# Editing a minibinder against GbsR

The target is GbsR, a MarR-family DNA-binding transcriptional regulator from Flavobacteriaceae.

Target sequence: MQYDQRLVDLFQDYCAHHELVYHFSPLTAQIYTYIMFNNNRDGVTFDELVEKLNASKSSVSTSLNLLISNNQIEHFNKIDERKRFFRLNPNYITIRLQLIKDLLDREQILSLKMKNYLEEGIINSNNCQGKMNLYIEHLEESISQLTKTIEKLKSTN

Starting binder: MKLTKEEMIAELERAAKELAKLSKRGRYAYLVYGVRIKQQLSNDASEEEVAKVLQSAKDELEEARAQ

Here is the predicted structure of the unmutated complex.
């Protein structure tokens, strides 16, 4: 609009990022990003999301249910209000890091199996073992660092 | 026709919603700034400043519709 286009650029980039890493529809990505950018508020309502996104109630409901099932957002009620509110999960950074760590853990398991098969001669050893060893070392250090950071985040609550 | 400051801000909100329908960029700007711009203009802007912002939004909307 008129004030600071850098914040609009960031919102757009987060929407694209959420589509990529979570495989979200454009609408689900916009809802999640909107909730993220409004995290300083005490929640947003269903009706606000429908109005702001100019989307059907059914499509907004489907997106919210997905985000809740992923633990990316939570819902709550306010005292003396009948409307349900939605907000970012307070642990969303920890949740994101855990997802990254799980992917690296799985890749490490697979990489170690491949290394063993190369050493046993079951698979062609076209001089790729040196790079595989360096990658496995990288995975070990990365997983260790993620584990330490996740534990720090859990103890900071 | 002479609009009050409050009427000009309401007209600006309508223009922003229409721009949001016409482009992805307009929608993202509306999602980021819709409430914040309204509050800032109501609290911090003169009537003359609001009129300039409204005219700029109207010009942008006319240009977008011509395409």
């Amino acid at each position: 609009m008129q004030y600071d286009q850098r914040l609009v650029d960031l919102f757009q980039d987060y929407c694209a990022h959420h589509e990529l890493v979570y495989h979200f529809s454009p609408l689900t990505a916009q809802i999640y990003t909107y909730i993220m950018f409004n995290n300083n508020r005490d929640g947003v309502t269903f009706d606000e999301l429908v109005e702001k996104l100019n989307a059907s109630k059914s499509s907004v409901s489907t997106s919210l249910n997905l985000l809740i099932s992923n633990n990316q957002i939570e819902h709550f009620n306010k005292i003396d209000e009948r409307k349900r509110f939605f907000r970012l999960n307070p642990n969303y950074i920890t949740i994101r890091l855990q997802l990254i760590k799980d992917l690296l853990d799985r890749e490490q398991i697979l990489s170690l199996k491949m290394k063993n098969y190369l050493e046993e001669g079951i698979i062609n050893s076209n001089n790729c073992q040196g790079k595989m060893n360096l990658y496995i070392e990288h995975l070990e250090e990365s997983i260790s660092q993620l584990t330490k950071t996740i534990e720090k985040l859990k103890s900071t609550n | 026709m002479k609009l009050t400051k409050e009427e000009m801000i309401a007209e600006l909100e309508r223009a922003a919603k229409e721009l949001a329908k016409l482009s992805k960029r307009g929608r993202y700007a509306y999602l980021v700034y819709g409430v914040r711009i309204k509050q800032q203009l109501s609290n911090d802007a003169s009537e003359e400043e609001v009129a300039k912002v409204l005219q700029s939004a109207k010009d942008e909307l006319e240009e977008a519709r011509a395409q």

The structures and binding effects here are model predictions, so experiments might show something different.

1. Q: What do Arg25Val and Leu31Ile, both in binder helix 2, do to the starting design? A: They are predicted to be deleterious. One removes a positive charge and both add beta-branched side chains, which suit helices less well. Neither design docks reliably, however, so contacts cannot explain the result. The start remains the running best.

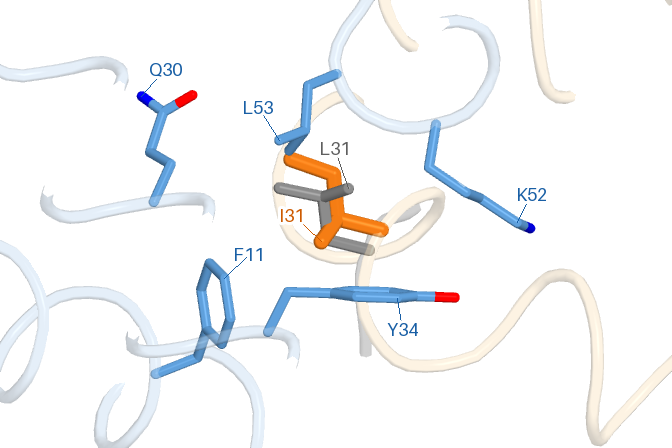
Leu31Ile is shown with target Phe11, Gln30, Tyr34, Lys52 and Leu53, with the old side chain gray, the new one orange and target residues blue. These views use one predicted model apiece and draw its polar contacts as dashes; the text counts only contacts that most of the models share.

2. Q: How do the helix 2 edits Ile37Phe and Leu41Met fare? A: The pair is predicted to be neutral. Both positions stay hydrophobic while changing shape, and the binder's placement on the target remains uncertain. Neither edit is kept.

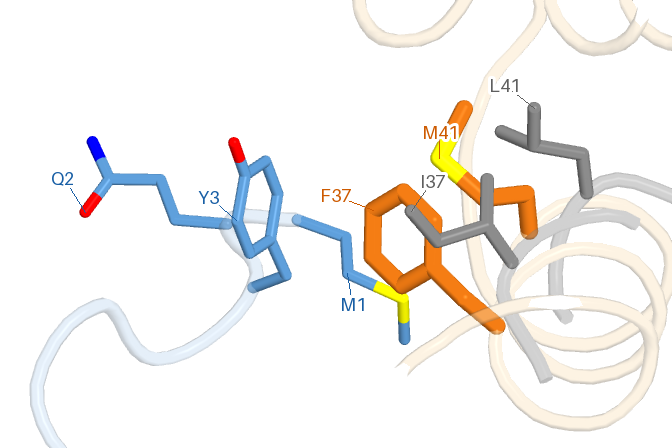
Ile37Phe and Leu41Met appear with target Met1, Gln2 and Tyr3.

3. Q: What happens when Arg25Glu and Leu31Asp put two acids into helix 2? A: They are expected to reduce affinity and are dropped. One reverses a charge and the other removes a hydrophobic side chain, but without a dependable binding geometry the cause is unclear.

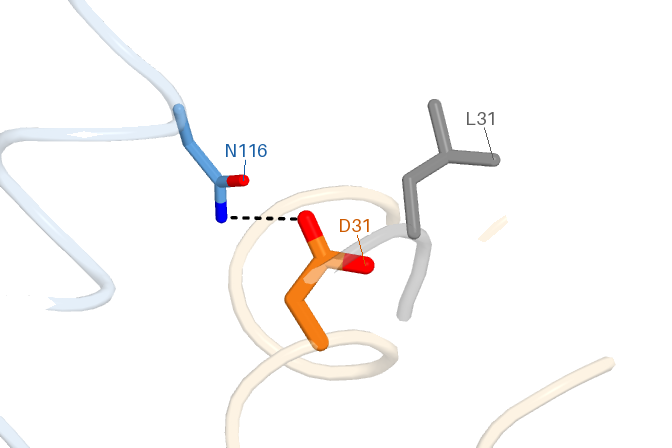
Leu31Asp is drawn with target Asn116, with the old binder overlaid on the new pose.

4. Q: What if Arg25Glu is paired with Tyr30Asp in the same helix? A: This step is predicted to destabilize the complex and is discarded. Again there are no trustworthy contacts. Each variant lacking binder Arg25 has fared worse, which suggests that it matters, though each also carries a second edit.

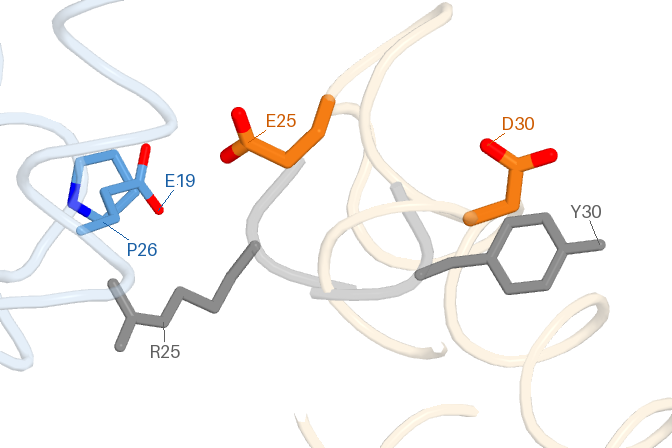
Arg25Glu and Tyr30Asp appear with target Glu19 and Pro26, with the old binder overlaid on the new pose.

5. Q: What comes of Arg27Gln with Leu31Pro in helix 2? A: The combination is predicted to be deleterious, so the running best stands. No settled interface is available to explain it. Proline lacks the backbone hydrogen that a helix needs for hydrogen bonding, making it a plausible cause.

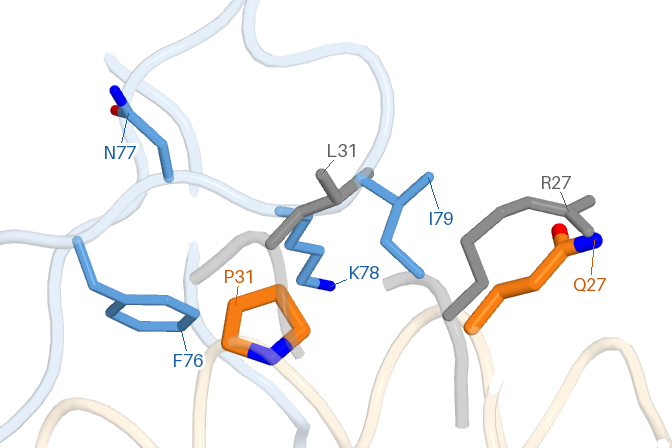
Leu31Pro and Arg27Gln are shown with target Phe76, Asn77, Lys78 and Ile79, with the old binder superimposed on the new pose.

6. Q: What is the effect of shortening an acid in helix 1 with Glu13Asp? A: The edit is predicted to be neutral. The original glutamate has no reliable placement, while the aspartate keeps its charge and only grazes target Lys52, probably too little to anchor the binder. It is not carried forward.

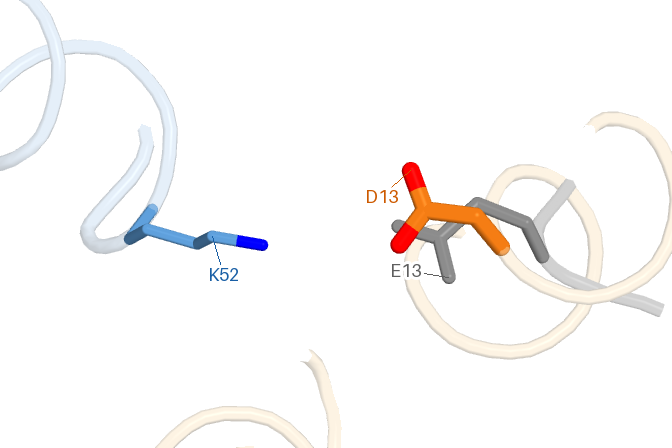
Glu13Asp is drawn with target Lys52.

7. Q: How does helix 2 respond to Arg27Gln with Tyr30Glu? A: The edits are expected to reduce affinity and are left behind. Docking stays too uncertain to supply a reason. As in step 4, an acid replaces the ring of binder Tyr30, hinting at a poor match, though that change is never tested alone.

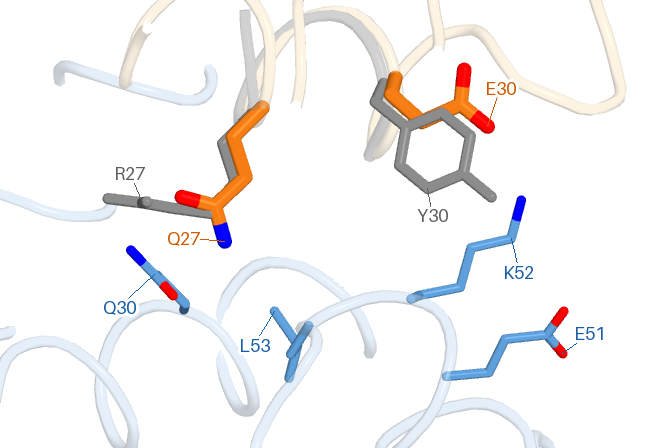
Arg27Gln and Tyr30Glu appear with target Gln30, Glu51, Lys52 and Leu53.

8. Q: What about Arg27Gln with Ser42Glu, farther along helix 2? A: This pair is predicted to stabilize the complex and gives the new running best. The binder now has a defined position, in which its Gln27 brushes target Gln30 and Leu53 while its Glu42 finds no lasting partner. Such light contact explains little. Removing a positive charge near target Lys52 might help, but Arg27Gln also occurs in two losing variants, and neither edit can take sole credit.

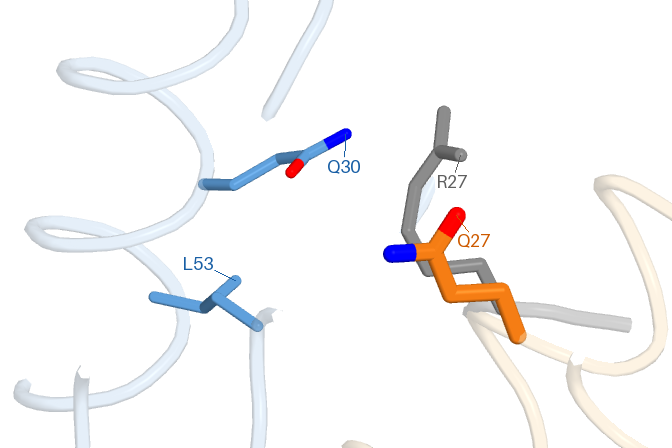
Arg27Gln is shown with target Gln30 and Leu53.

9. Q: What follows from Tyr28Arg and Leu31Phe in helix 2? A: They are predicted to destabilize the complex greatly and are rejected. In the running best, binder Tyr28 rests against target Phe11, Gln12 and Gln30, while binder Leu31 nestles among target Phe11, Tyr34, Lys52 and Leu53. The variant no longer docks reliably. A new charge and a bulkier side chain may both fit poorly around target Phe11, although their effects cannot be separated.

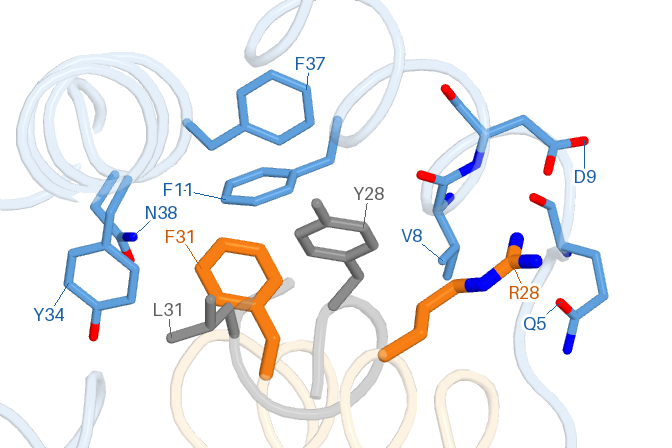
Tyr28Arg and Leu31Phe are overlaid on the earlier design's pose, with target Gln5, Val8, Asp9, Phe11, Tyr34, Phe37 and Asn38.

10. Q: How do Lys17Arg in helix 1 and Ala29Pro in helix 2 fare? A: They are expected to reduce affinity sharply, and neither is kept. Beforehand, binder Lys17 forms a salt bridge with target Glu51 and binder Ala29 sits against target Val8. Afterward, the binder has no clear placement. Arginine preserves the charge, so the likelier cause is proline distorting the main contact helix.

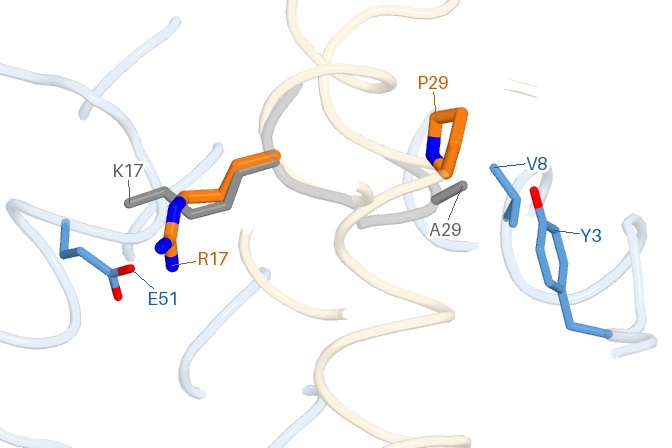
Lys17Arg and Ala29Pro are superimposed on the earlier design's pose, with target Tyr3, Val8 and Glu51.

11. Q: What do the adjacent helix 2 edits Tyr33Phe and Gly34Ser do? A: They are predicted to be beneficial, and both join the running best. Binder Tyr33 touches target Tyr3, Leu7 and Val8 and hydrogen-bonds to the backbone of target Asp4, whereas phenylalanine holds no persistent contact. In exchange, serine lies against target Tyr34 and Lys52, where glycine has no stable partner. Elsewhere, binder Arg25 gains a hydrogen bond to target Gln12, and binder Ala57 meets target Met1. These gains, perhaps with a firmer helix once glycine is gone, seem to outweigh the losses.

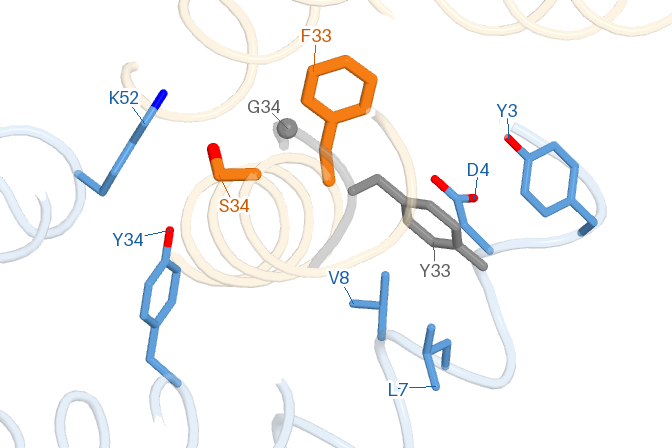
Tyr33Phe and Gly34Ser appear with target Tyr3, Asp4, Leu7, Val8, Tyr34 and Lys52.

12. Q: What results from Ile37Pro in helix 2? A: It is predicted to be deleterious, though with some doubt, and is not adopted. Isoleucine contacts target Tyr3, while proline reaches both Tyr3 and Leu7, and binder Tyr30 gains a hydrogen bond to target Glu51. However, binder Tyr28, Ala29 and Ser34 lose their packing against target Cys15, Val8 and Lys52, respectively. Proline may disturb the helix enough to loosen its earlier turns.

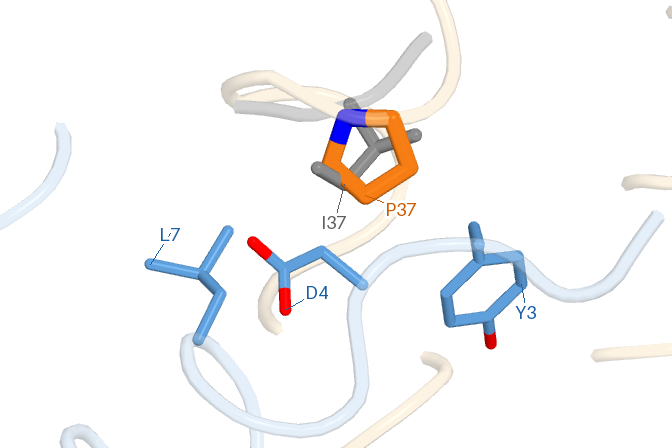
Ile37Pro is drawn with target Tyr3, Asp4 and Leu7.

13. Q: What happens when Glu60Phe and Glu62Ala remove two acids from helix 3? A: They are expected to enhance affinity greatly, and both are carried forward. Binder Glu60 only skims target Met1, whereas phenylalanine lies against target Gln5 and Val8. Binder position 62 has no lasting contact in either form. The binder also shifts: among other changes, its Phe33 meets target Asp4 and its Gln27 hydrogen-bonds to the backbone of target Lys52, while its Val35, Ile37 and Ala57 lose contacts. Covering hydrophobic target Val8 with a ring is a plausible source of the gain, but the edits are not tested separately.

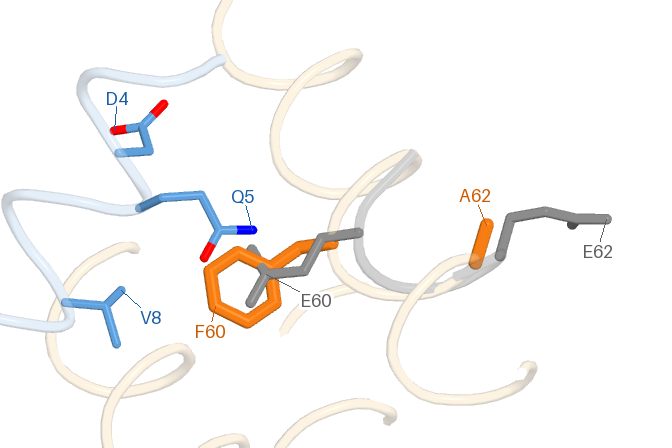
Glu60Phe and Glu62Ala are shown with target Asp4, Gln5 and Val8, with the old binder overlaid on the new pose.

14. Q: What is the effect of Leu31His with Arg36Val in helix 2? A: The step is predicted to be strongly deleterious and is discarded. Histidine retains contact with target Phe11 and Leu53 and hydrogen-bonds to target Gln30 and the Lys52 backbone, but loses leucine's packing against target Tyr34 and Lys52. Binder Arg36 touches target Tyr3 and Leu7 and forms a salt bridge with target Asp4, whereas valine contacts target Met1, Gln2 and Tyr3 and cannot pair charges. Binder Arg25 also loses hydrogen bonds to target Gln5 and Gln12. The new contacts apparently cannot repay the lost hydrophobic fit and polar pairing.

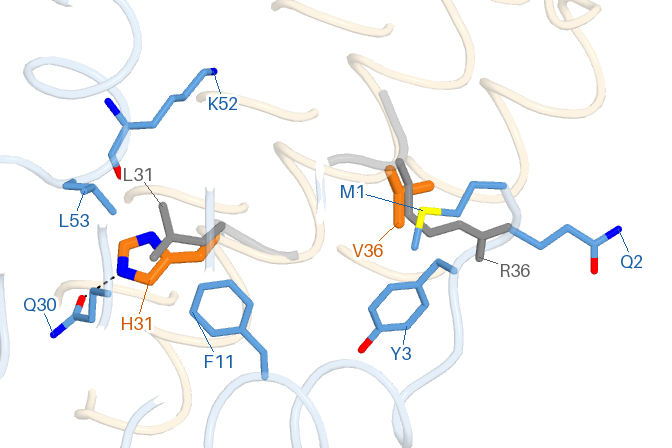
Leu31His and Arg36Val appear with target Met1, Gln2, Tyr3, Phe11, Gln30, Lys52 and Leu53.

15. Q: How does Val50Thr, a polar swap of similar size in helix 3, fare? A: It is predicted to stabilize the complex and enters the running best. Neither side chain consistently touches the target, so direct contacts do not explain this. Elsewhere, binder Arg25 and Lys38 gain hydrogen bonds to the backbones of target Gln5 and Gly43, respectively, and binder Val35 regains target Asn38. Some contacts lapse, including that of binder Arg25 with target Gln12. A small adjustment of the binder's helices may be responsible.

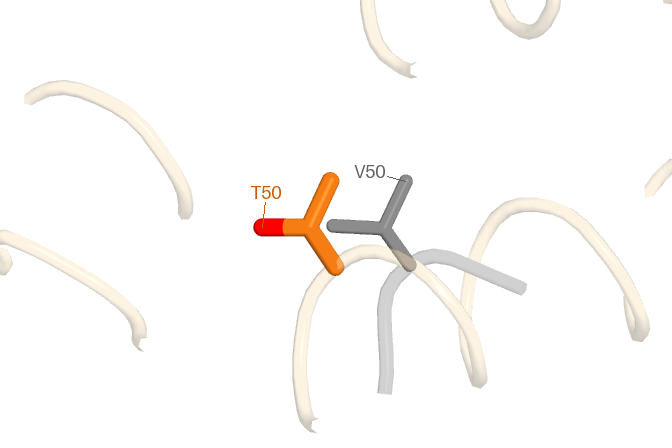
Val50Thr is shown with no target residue near enough to draw.

16. Q: What do Glu13Asp in helix 1 and Gln40Ser in helix 2 do together? A: They are expected to reduce affinity greatly and are not kept. Binder Glu13 forms a salt bridge with target Lys52 despite lying near the like-charged target Glu51. Aspartate loses the bridge but keeps the unfavorable neighbor. Serine touches target Met1, where glutamine has no persistent contact. The binder shifts, and although its Lys17 and Phe33 gain contacts, its Tyr28, Val32 and Ser34 lose target Cys15, Val8 and Tyr34, respectively. Glu13Asp alone is predicted to be neutral in step 6, so side-chain reach may matter only once the interface is established, or Gln40Ser may contribute to the loss.

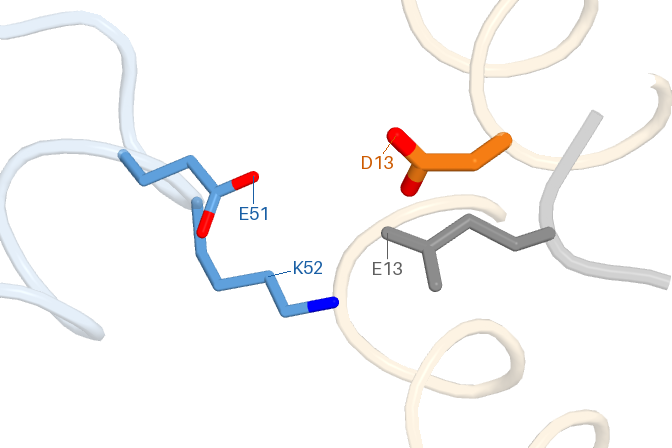
Glu13Asp is drawn with target Glu51 and Lys52.

The best design overall comes from step 15 and is predicted to bind far better than the start. It carries Arg27Gln, Tyr33Phe, Gly34Ser, Ser42Glu, Val50Thr, Glu60Phe and Glu62Ala.

Final binder: MKLTKEEMIAELERAAKELAKLSKRGQYAYLVFSVRIKQQLENDASEEETAKVLQSAKDFLAEARAQ

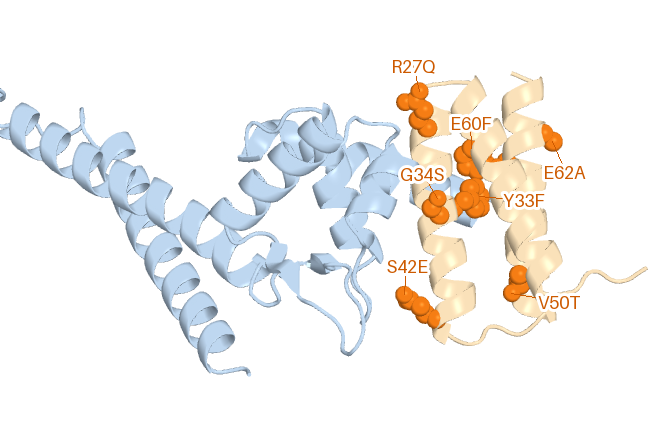
The whole final complex shows the target in pale blue and the binder in pale orange, with side chains that differ from the start as orange spheres.

For this target, the predictions favor an unbroken helix 2 with a largely hydrophobic face. Aromatic Tyr28 and aliphatic Leu31 and Val32 on the binder gather around target Phe11, while binder Val35 meets target Tyr34 and Phe37. Small residues fit at binder positions 29 and 34: alanine against target Val8, and serine against target Tyr34 and Lys52. From helix 3, the ring of binder Phe60 extends coverage over target Asp4, Gln5 and Val8.

Around this core, the predictions favor long side chains of complementary charge. Binder Arg25, Arg36 and Lys38 pair with target Asp9, Asp4 and Glu48, respectively, and binder Glu13 reaches target Lys52.

Binder changes to avoid are proline in helix 2, charges at positions 28 and 30, replacement of Leu31, loss of Arg25 or Arg36, and shortening Glu13 once its salt bridge exists. Most of these cautions come from paired edits, so they are inferences about the individual positions.